# A nanobody against a bacterial cupin domain

Histidine is the signature residue of the site considered here, recurring along one short loop of a bacterial cupin domain-containing protein. Its ring offers a flat face for packing and nitrogens for hydrogen bonding. Our binder is a nanobody of 112 residues, with three variable loops (CDR1, CDR2 and CDR3) on a framework.

Target sequence: MAINDPFFASGDRDWTDTDPGVKRRIMVWREDMMMVEVTFEKGASGTPHAHHHVQSTYVVEGAFEVTIDGVTQVVEKGGAFLVAPNLVHGVKALAAGHLIDAFSPMREDFL

Starting nanobody: EVQLVESGGGLVQAGGSLRLSCVASGIISDDNNLAWYRQPPGNERDWVATIYGGRAMYADSVKGRFTVSRDNAKNTLYLQMNSLEPEDTATYYCWDPNRRIWGQGTLVTVSS

Predicted complex (target, then binder):
């Protein structure tokens, strides 16, 4: 059973390198949801991909060119986007940036 | 530890075709994203294609010319490259974003 502390403070966990110029860190989670922090260097991209988890993303810092199922929009600080299950999506950081991803169910592949 | 090994690169004339292979030392399945990237000489790595389940996704620059596929029984990812152009010259890498594993790369040179 993957249950963690219901509280997370900055510095509690190390960053994990993912795509070039991209790092992530799991914040809080349980079986039915997971919150993840992701940072991007300017110009860095997440590999376009899909997953069965629904994803809700909030832009904490920066500006991102977001493509979801072939539709592209720029989402800036304070903005958000939602990816339905199995839709192809990718992001490109137009400036150094910071995202919060929420998944349901949890991304067990991250653990 | 899973490793990825590319092969099939080489020299080809413009308009020609090549098929690249990426063999994984571990099991790959339909719930894995696997990707091809390429790095032109003196430039950054660029995304080329991703496969997830039966879905293939392509950069605009290669749509209609390149086809990504996988054979899970052989733990192998393929990239069929047709109608090659000199701009396709690059080292091609396979990438597993979940495991954070790059292959060593295979060089493709397209001569005019």
């Amino acid at each position: 059973m993957a249950i963690n502390d219901p509280f997370f403070a900055s510095g509690d966990r190390d960053w994990t390198d993912t795509d070039p110029g991209v790092k992530r860190r799991i914040m809080v989670w349980r079986e039915d949801m997971m919150m993840v922090e992701v940072t991007f260097e300017k110009g860095a991209s997440g590999t376009p991909h899909a997953h069965h988890h629904v994803q809700s993303t909030y832009v904490v810092e920066g500006a991102f060119e977001v493509t979801i199922d072939g539709v592209t929009q720029v989402v800036e600080k304070g903005g958000a986007f939602l990816v339905a299950p199995n839709l192809v999506h990718g992001v490109k950081a137009l400036a150094a940036g910071h995202l919060i991803d929420a998944f349901s169910p949890m991304r067990e592949d991250f653990l | 530890e899973v490793q990825l090994v590319e092969s099939g690169g080489g020299l080809v004339q413009a308009g020609g075709s090549l098929r690249l292979s990426c063999v994984a030392s571990g099991i790959i399945s339909d719930d894995n994203n696997l990707a091809w990237y390429r790095q032109p000489p003196g430039n950054e790595r660029d995304w080329v294609a991703t496969i997830y389940g039966g879905r293939a996704m392509y950069a605009d620059s290669v749509k209609g010319r390149f086809t990504v596929s996988r054979d899970n029984a052989k733990n192998t990812l393929y990239l069929q490259m047709n109608s090659l152009e000199p701009e396709d010259t690059a080292t091609y890498y396979c990438w597993d974003p979940n495991r954070r594993i790059w292959g060593q790369g295979t060089l493709v040179t397209v001569s005019s």

The structures and effects below come from a structural model: they are plausible predictions that no experiment has checked. Numbering runs sequentially along each chain, without an antibody scheme. Every mutation is in the nanobody, and each mutant is compared with the baseline, the best design so far. The model cannot place the starting nanobody on the target with confidence.

## In and around CDR1 and CDR3

We begin with N98W, which swaps a small amide in CDR3 for a large indole ring. Asn98 has no reliable contacts yet. The mutation is predicted to impair binding. The mutant's position is just as uncertain, so we have no contacts to explain why.

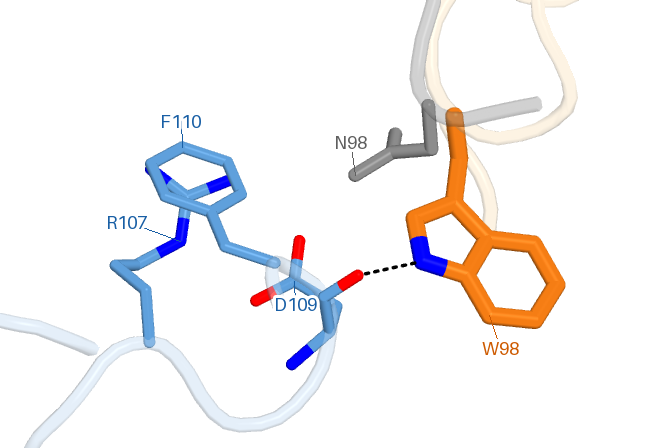
N98W near Arg107, Asp109 and Phe110, with the old side chain in gray, the new one in orange and target residues in blue. Only one of the repeated predictions is pictured each time, with dashes for its possible hydrogen bonds; the discussion ignores those that don't recur across predictions.

N33Y makes a similar exchange in CDR1, where Asn33 also lacks a known partner. This mutant is less likely to bind, by the model. The added ring does not settle the complex, and the cause of the loss remains open.

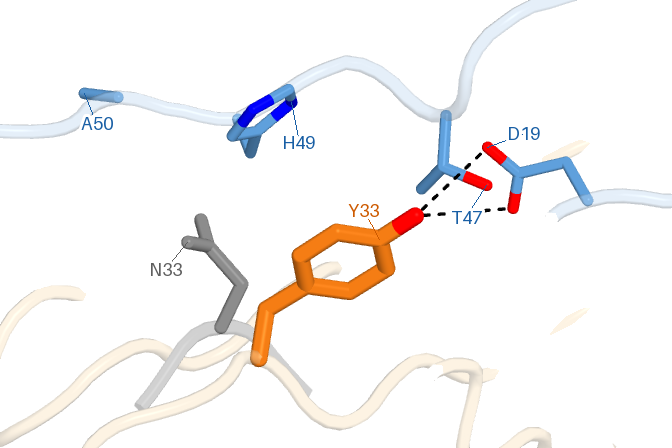
N33Y near target Asp19, Thr47, His49 and Ala50.

A35R replaces a methyl group at the end of CDR1, again without established contacts, with a long, positive side chain. The result is a predicted loss. The nanobody still has no dependable placement, so we cannot separate the effect of size from that of charge.

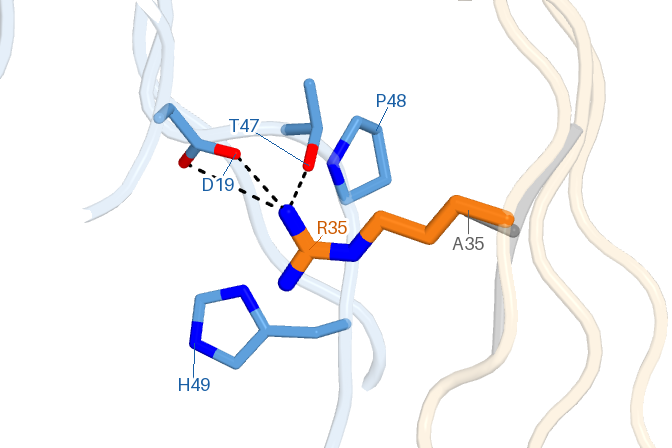
A35R beside target Asp19, Thr47, Pro48 and His49.

P97I exchanges a CDR3 proline, whose partners are likewise unknown, for a branched hydrophobic residue. It is predicted to improve binding and joins the baseline. The model now places the nanobody with some confidence, and Ile97 rests against the target's Thr47. Isoleucine probably suits the threonine's methyl group, although releasing proline's constraint on the backbone could also help.

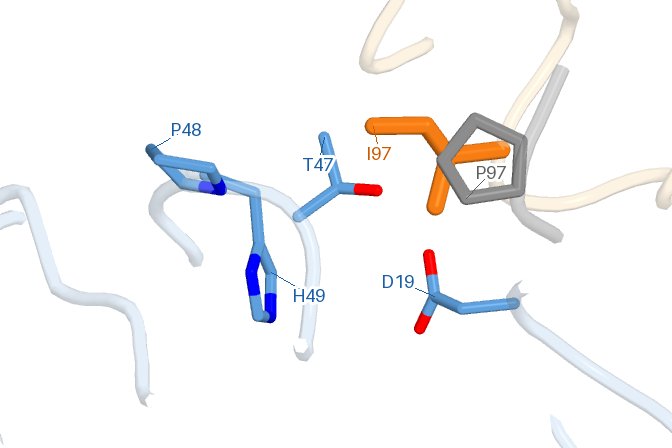
P97I with target Asp19, Thr47, Pro48 and His49.

In this complex, the nanobody's Trp95 lies against the target's Thr18, Asp19 and Thr47. W95H gives it a smaller, more polar ring and is predicted to be deleterious. The binding arrangement becomes uncertain again, perhaps because histidine cannot cover the surface that the indole spans.

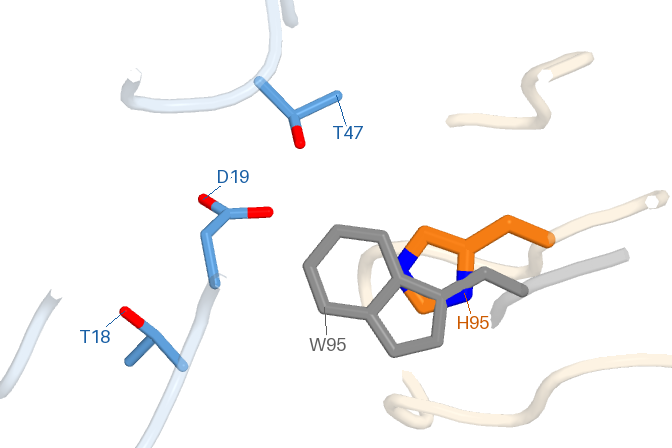
W95H among target Thr18, Asp19 and Thr47.

N98Y alters a CDR3 residue that now just grazes the target's Asp109. The predicted loss is large, and the model can no longer position the nanobody. So faint a contact hardly explains this, but tyrosine and tryptophan may both be too bulky here.

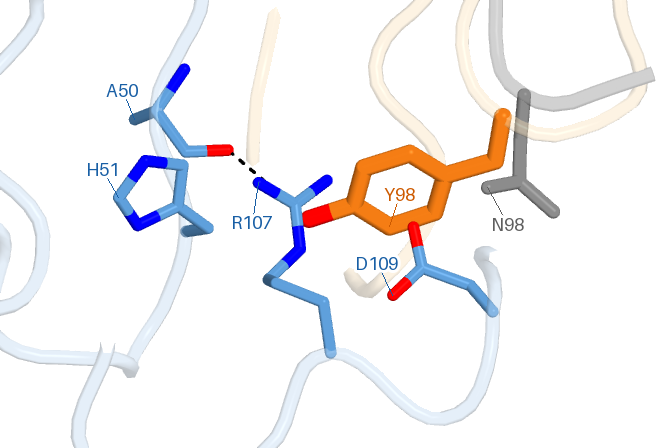
N98Y with target Ala50, His51, Arg107 and Asp109.

## Along the target's histidine loop

Thr50 of CDR2 hydrogen-bonds to the backbone of the target's Pro48. T50S keeps the hydroxyl and removes a methyl group. Binding is predicted to suffer, and no clear arrangement survives. A hydroxyl alone seems insufficient: the methyl may fill space or hold the side chain in a useful orientation.

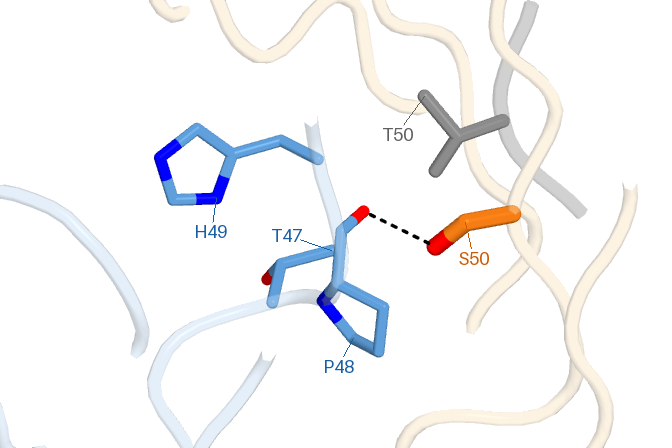
T50S next to target Thr47, Pro48 and His49.

Y52L replaces a CDR2 ring that leans on the target's Ala50 and His51. The mutant is less likely to bind, by the model, and its orientation is unresolved. Leucine is hydrophobic but shorter and not flat, which suggests that the shape of the ring matters.

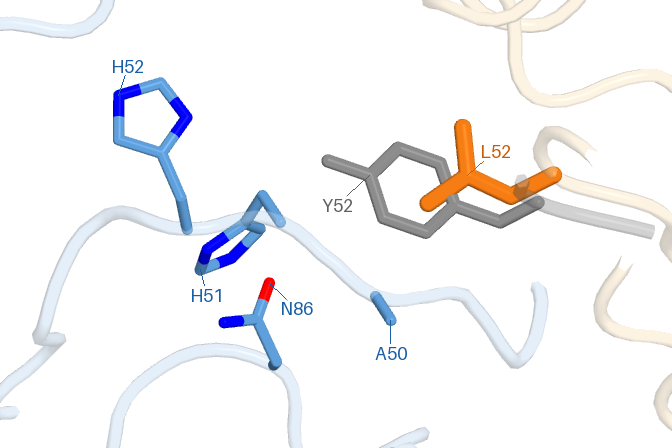
Y52L facing target Ala50, His51, His52 and Asn86.

Met57, also in CDR2, nestles against the target's Pro48 and Val88. M57E introduces a carboxylate and is predicted to be strongly deleterious. The model loses track of the complex. Burying a charge against these nonpolar residues would be costly, and methionine's close fit is presumably lost too.

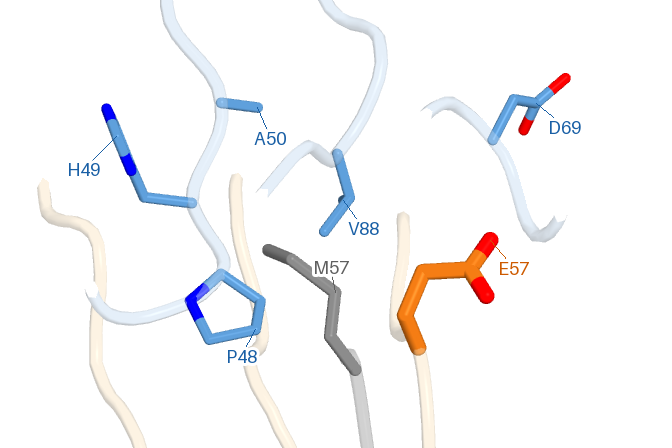
M57E with target Pro48, His49, Ala50, Asp69 and Val88.

The nanobody's Asn33 now packs against the target's His49 and hydrogen-bonds to the backbone of its Ala50. N33A cuts the side chain to a methyl, bringing a large predicted loss. The nanobody no longer docks convincingly. Alanine has neither the reach nor the polar group of asparagine, and both may be needed.

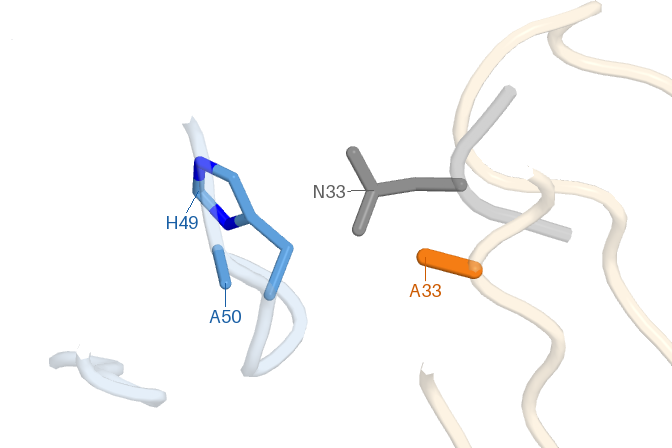
N33A beside target His49 and Ala50.

R55T shortens a CDR2 arginine that hydrogen-bonds to the backbone of the target's Asn86. The mutation is predicted to be beneficial and is carried forward. Thr55 gives up that bond and only brushes the target's Val88, so contacts do not explain the gain. Possibly the bond was worth less than the cost of pinning down a long, flexible side chain.

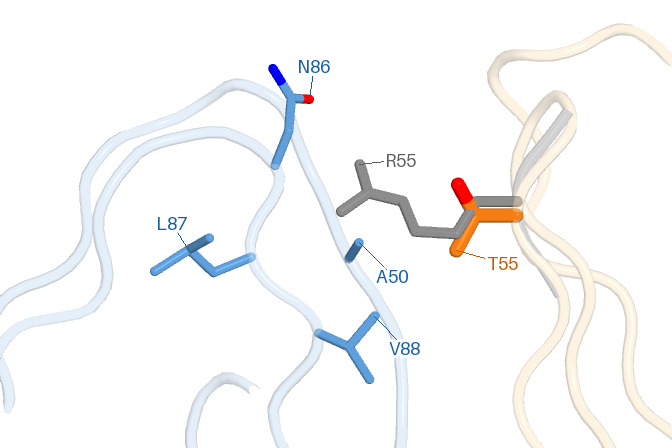
R55T near target Ala50, Asn86, Leu87 and Val88.

On this P97I/R55T baseline, the nanobody's Tyr52 still lies against Ala50 and His51 of the target. Y52T substitutes a short, branched alcohol, and the model rates the mutant much less likely to bind. No reliable complex remains. Like leucine, threonine probably cannot reproduce the ring's broad contact.

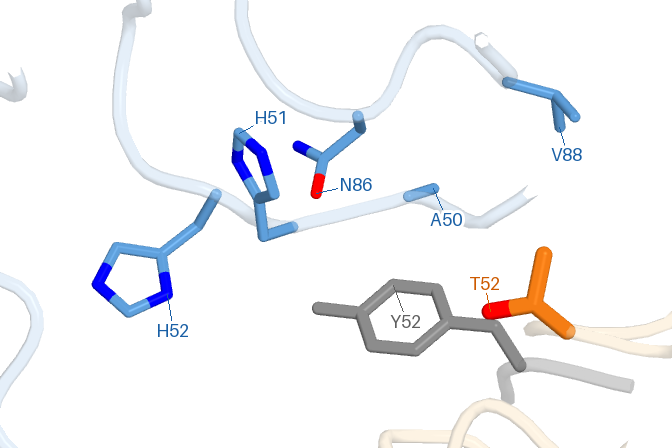
Y52T with target Ala50, His51, His52, Asn86 and Val88.

## Target Thr18 and the stretch from Pro48 to Ala50

The nanobody's Trp95 packs mainly on the target's Thr18 in this baseline. W95F keeps an aromatic ring but removes the indole nitrogen and some bulk. It is predicted to impair binding severely, leaving the placement in doubt. With both histidine and phenylalanine falling short, the full size of tryptophan appears to count for more than aromaticity alone.

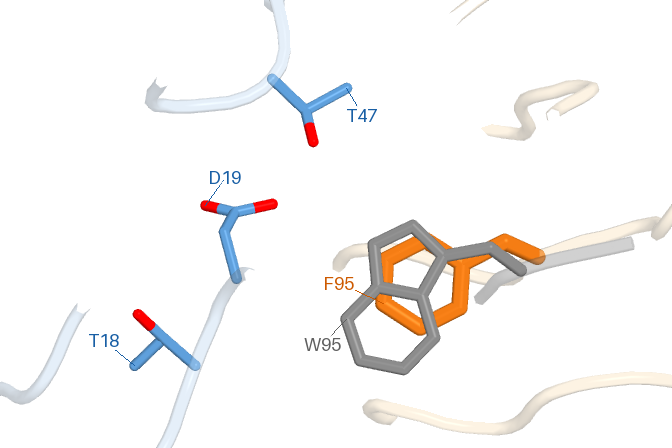
W95F among target Thr18, Asp19 and Thr47.

N33S puts a small polar residue where the nanobody's asparagine meets the target's His49 and the backbone of Ala50. Here the predicted loss is large, and the docking becomes unreliable. Serine can form hydrogen bonds but may be too short. Taken with alanine and tyrosine, it points to a need for an amide of asparagine's length.

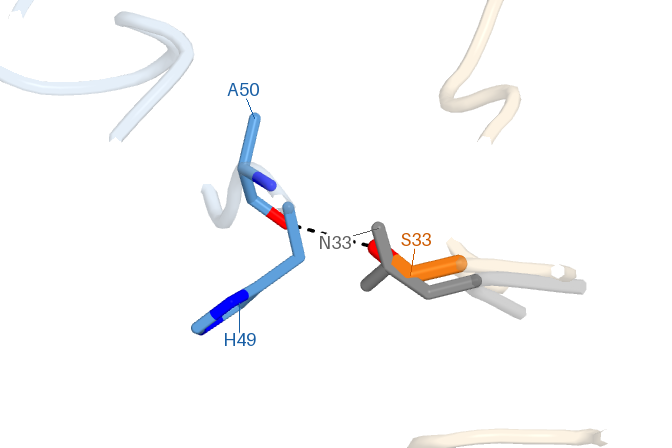
N33S beside target His49 and Ala50.

T50F replaces the CDR2 threonine bonded to the target's Pro48 backbone with a large, nonpolar ring. The mutation is predicted to be highly deleterious. The model finds no trustworthy arrangement, plausibly because phenylalanine lacks the hydroxyl and crowds the target loop. Serine also lost out, so this position seems to demand both the right size and the right chemistry.

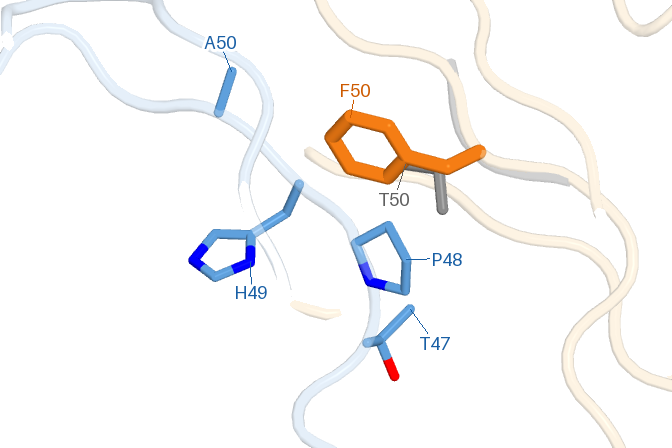
T50F, laid onto the baseline's pose, with target Thr47, Pro48, His49 and Ala50.

The nanobody's Met57 now touches the target's His49 and Val88. M57L keeps the hydrophobic character while adding a branch. This mutant is far less likely to bind, by the model, and cannot be positioned reliably. Charge therefore need not be the whole story for glutamate: the site may require methionine's slender, flexible, nonpolar chain.

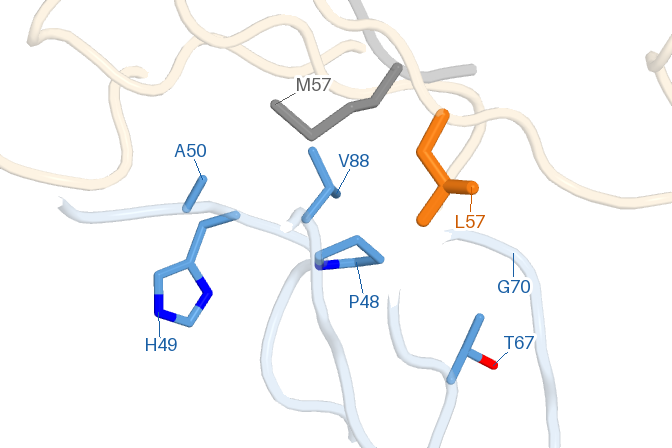
M57L with target Pro48, His49, Ala50, Thr67, Gly70 and Val88.

## CDR3 and CDR2 among the target's polar residues

Arg100 of CDR3 packs against the target's Thr16 and Thr18 and hydrogen-bonds to the backbone of Asp17, while lying close to the target's positive Arg24. R100I makes it short and uncharged. The predicted gain is large, and the mutation enters the baseline. Ile100 keeps only the packing on Thr18, and elsewhere the nanobody's Tyr52 gains a hydrogen bond to the target's Asn86. Relief of charge repulsion probably outweighs the lost contacts, and may let the whole nanobody sit better.

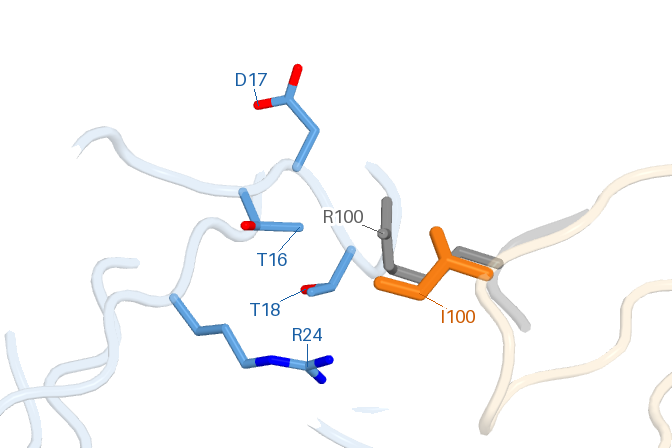
R100I with target Thr16, Asp17, Thr18 and Arg24.

We return to N98Y on this baseline, where the nanobody's Asn98 now hydrogen-bonds to the target's Asp109. The mutation is predicted to impair binding greatly. This time the complex holds its definition: Tyr98 packs against the target's Arg107 and Asp109, but the hydrogen bond is gone. That bond cannot explain the earlier losses with tyrosine and tryptophan, so a poor fit for large rings is the likelier common cause.

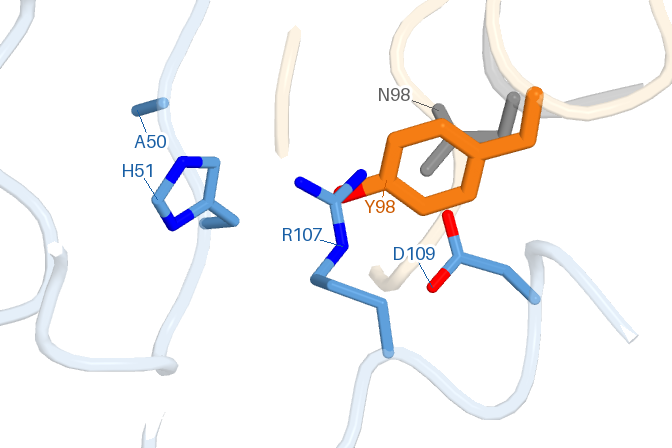
N98Y on the newer baseline, with target Ala50, His51, Arg107 and Asp109.

The nanobody's Tyr52 now combines packing on the target's Ala50 and His51 with its bond to Asn86. Y52N offers a short amide instead, and the outcome is a predicted loss. Asn52 makes only glancing contact with Ala50. As with leucine and threonine, the replacement appears to lack the reach and flat surface of tyrosine.

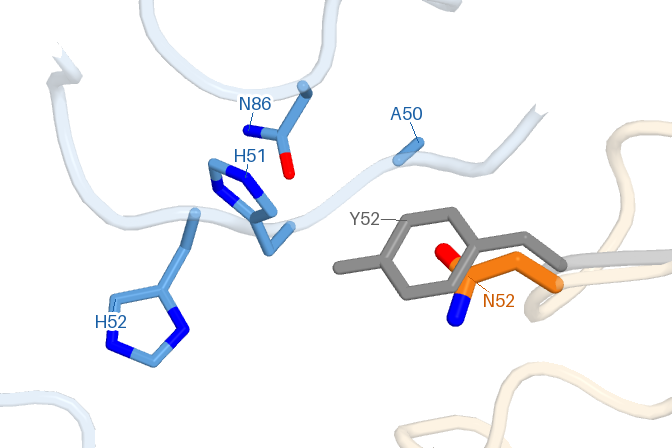
Y52N facing target Ala50, His51, His52 and Asn86.

## The interface as a whole

The best design is R55T/P97I/R100I. By the model it is much more likely to bind than the starting nanobody, although confidence in its interface is only moderate.

Its sequence is: EVQLVESGGGLVQAGGSLRLSCVASGIISDDNNLAWYRQPPGNERDWVATIYGGTAMYADSVKGRFTVSRDNAKNTLYLQMNSLEPEDTATYYCWDINRIIWGQGTLVTVSS

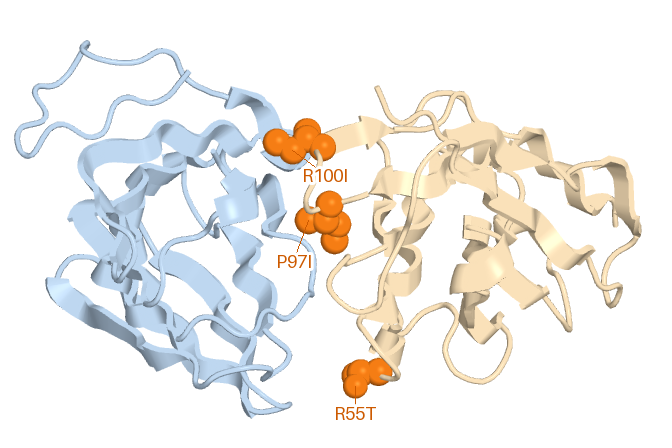
The final complex, with the target in pale blue, the nanobody in pale orange and the side chains that differ from the start as orange spheres.

Along the target loop from Thr47 to His51, the predictions favor closely fitted side chains and hydrogen bonds to the backbone. The nanobody's Asn33 supplies an amide near the target's His49 and Ala50, and its Thr50 a small, branched alcohol at Pro48. Position 52 favors tyrosine, which covers the target's Ala50 and His51 and reaches Asn86. Position 57 favors unbranched methionine against the target's Pro48, His49 and Val88.

Around the target's Thr18, Asp19 and Thr47, the model prefers a full-sized tryptophan at nanobody position 95, with isoleucines at 97 and 100 packing on the threonines. Position 98 favors a small amide facing the target's Asp109, and position 55 does better with threonine than arginine. The framework contributes too, though these residues were not mutated: Tyr37 touches the target's Pro20 and hydrogen-bonds to Thr47, Trp47 lies on the target's Thr47 and Pro48, and Trp102 on Pro20.

The predictions argue against positive charge near the target's Arg24, and, in the nanobody, against arginine at 35, glutamate or leucine at 57, large rings at 33, 50 or 98, and smaller side chains at 33, 50, 52 or 95. Above all, they favor matched shape and compatible charge over simply adding contacts.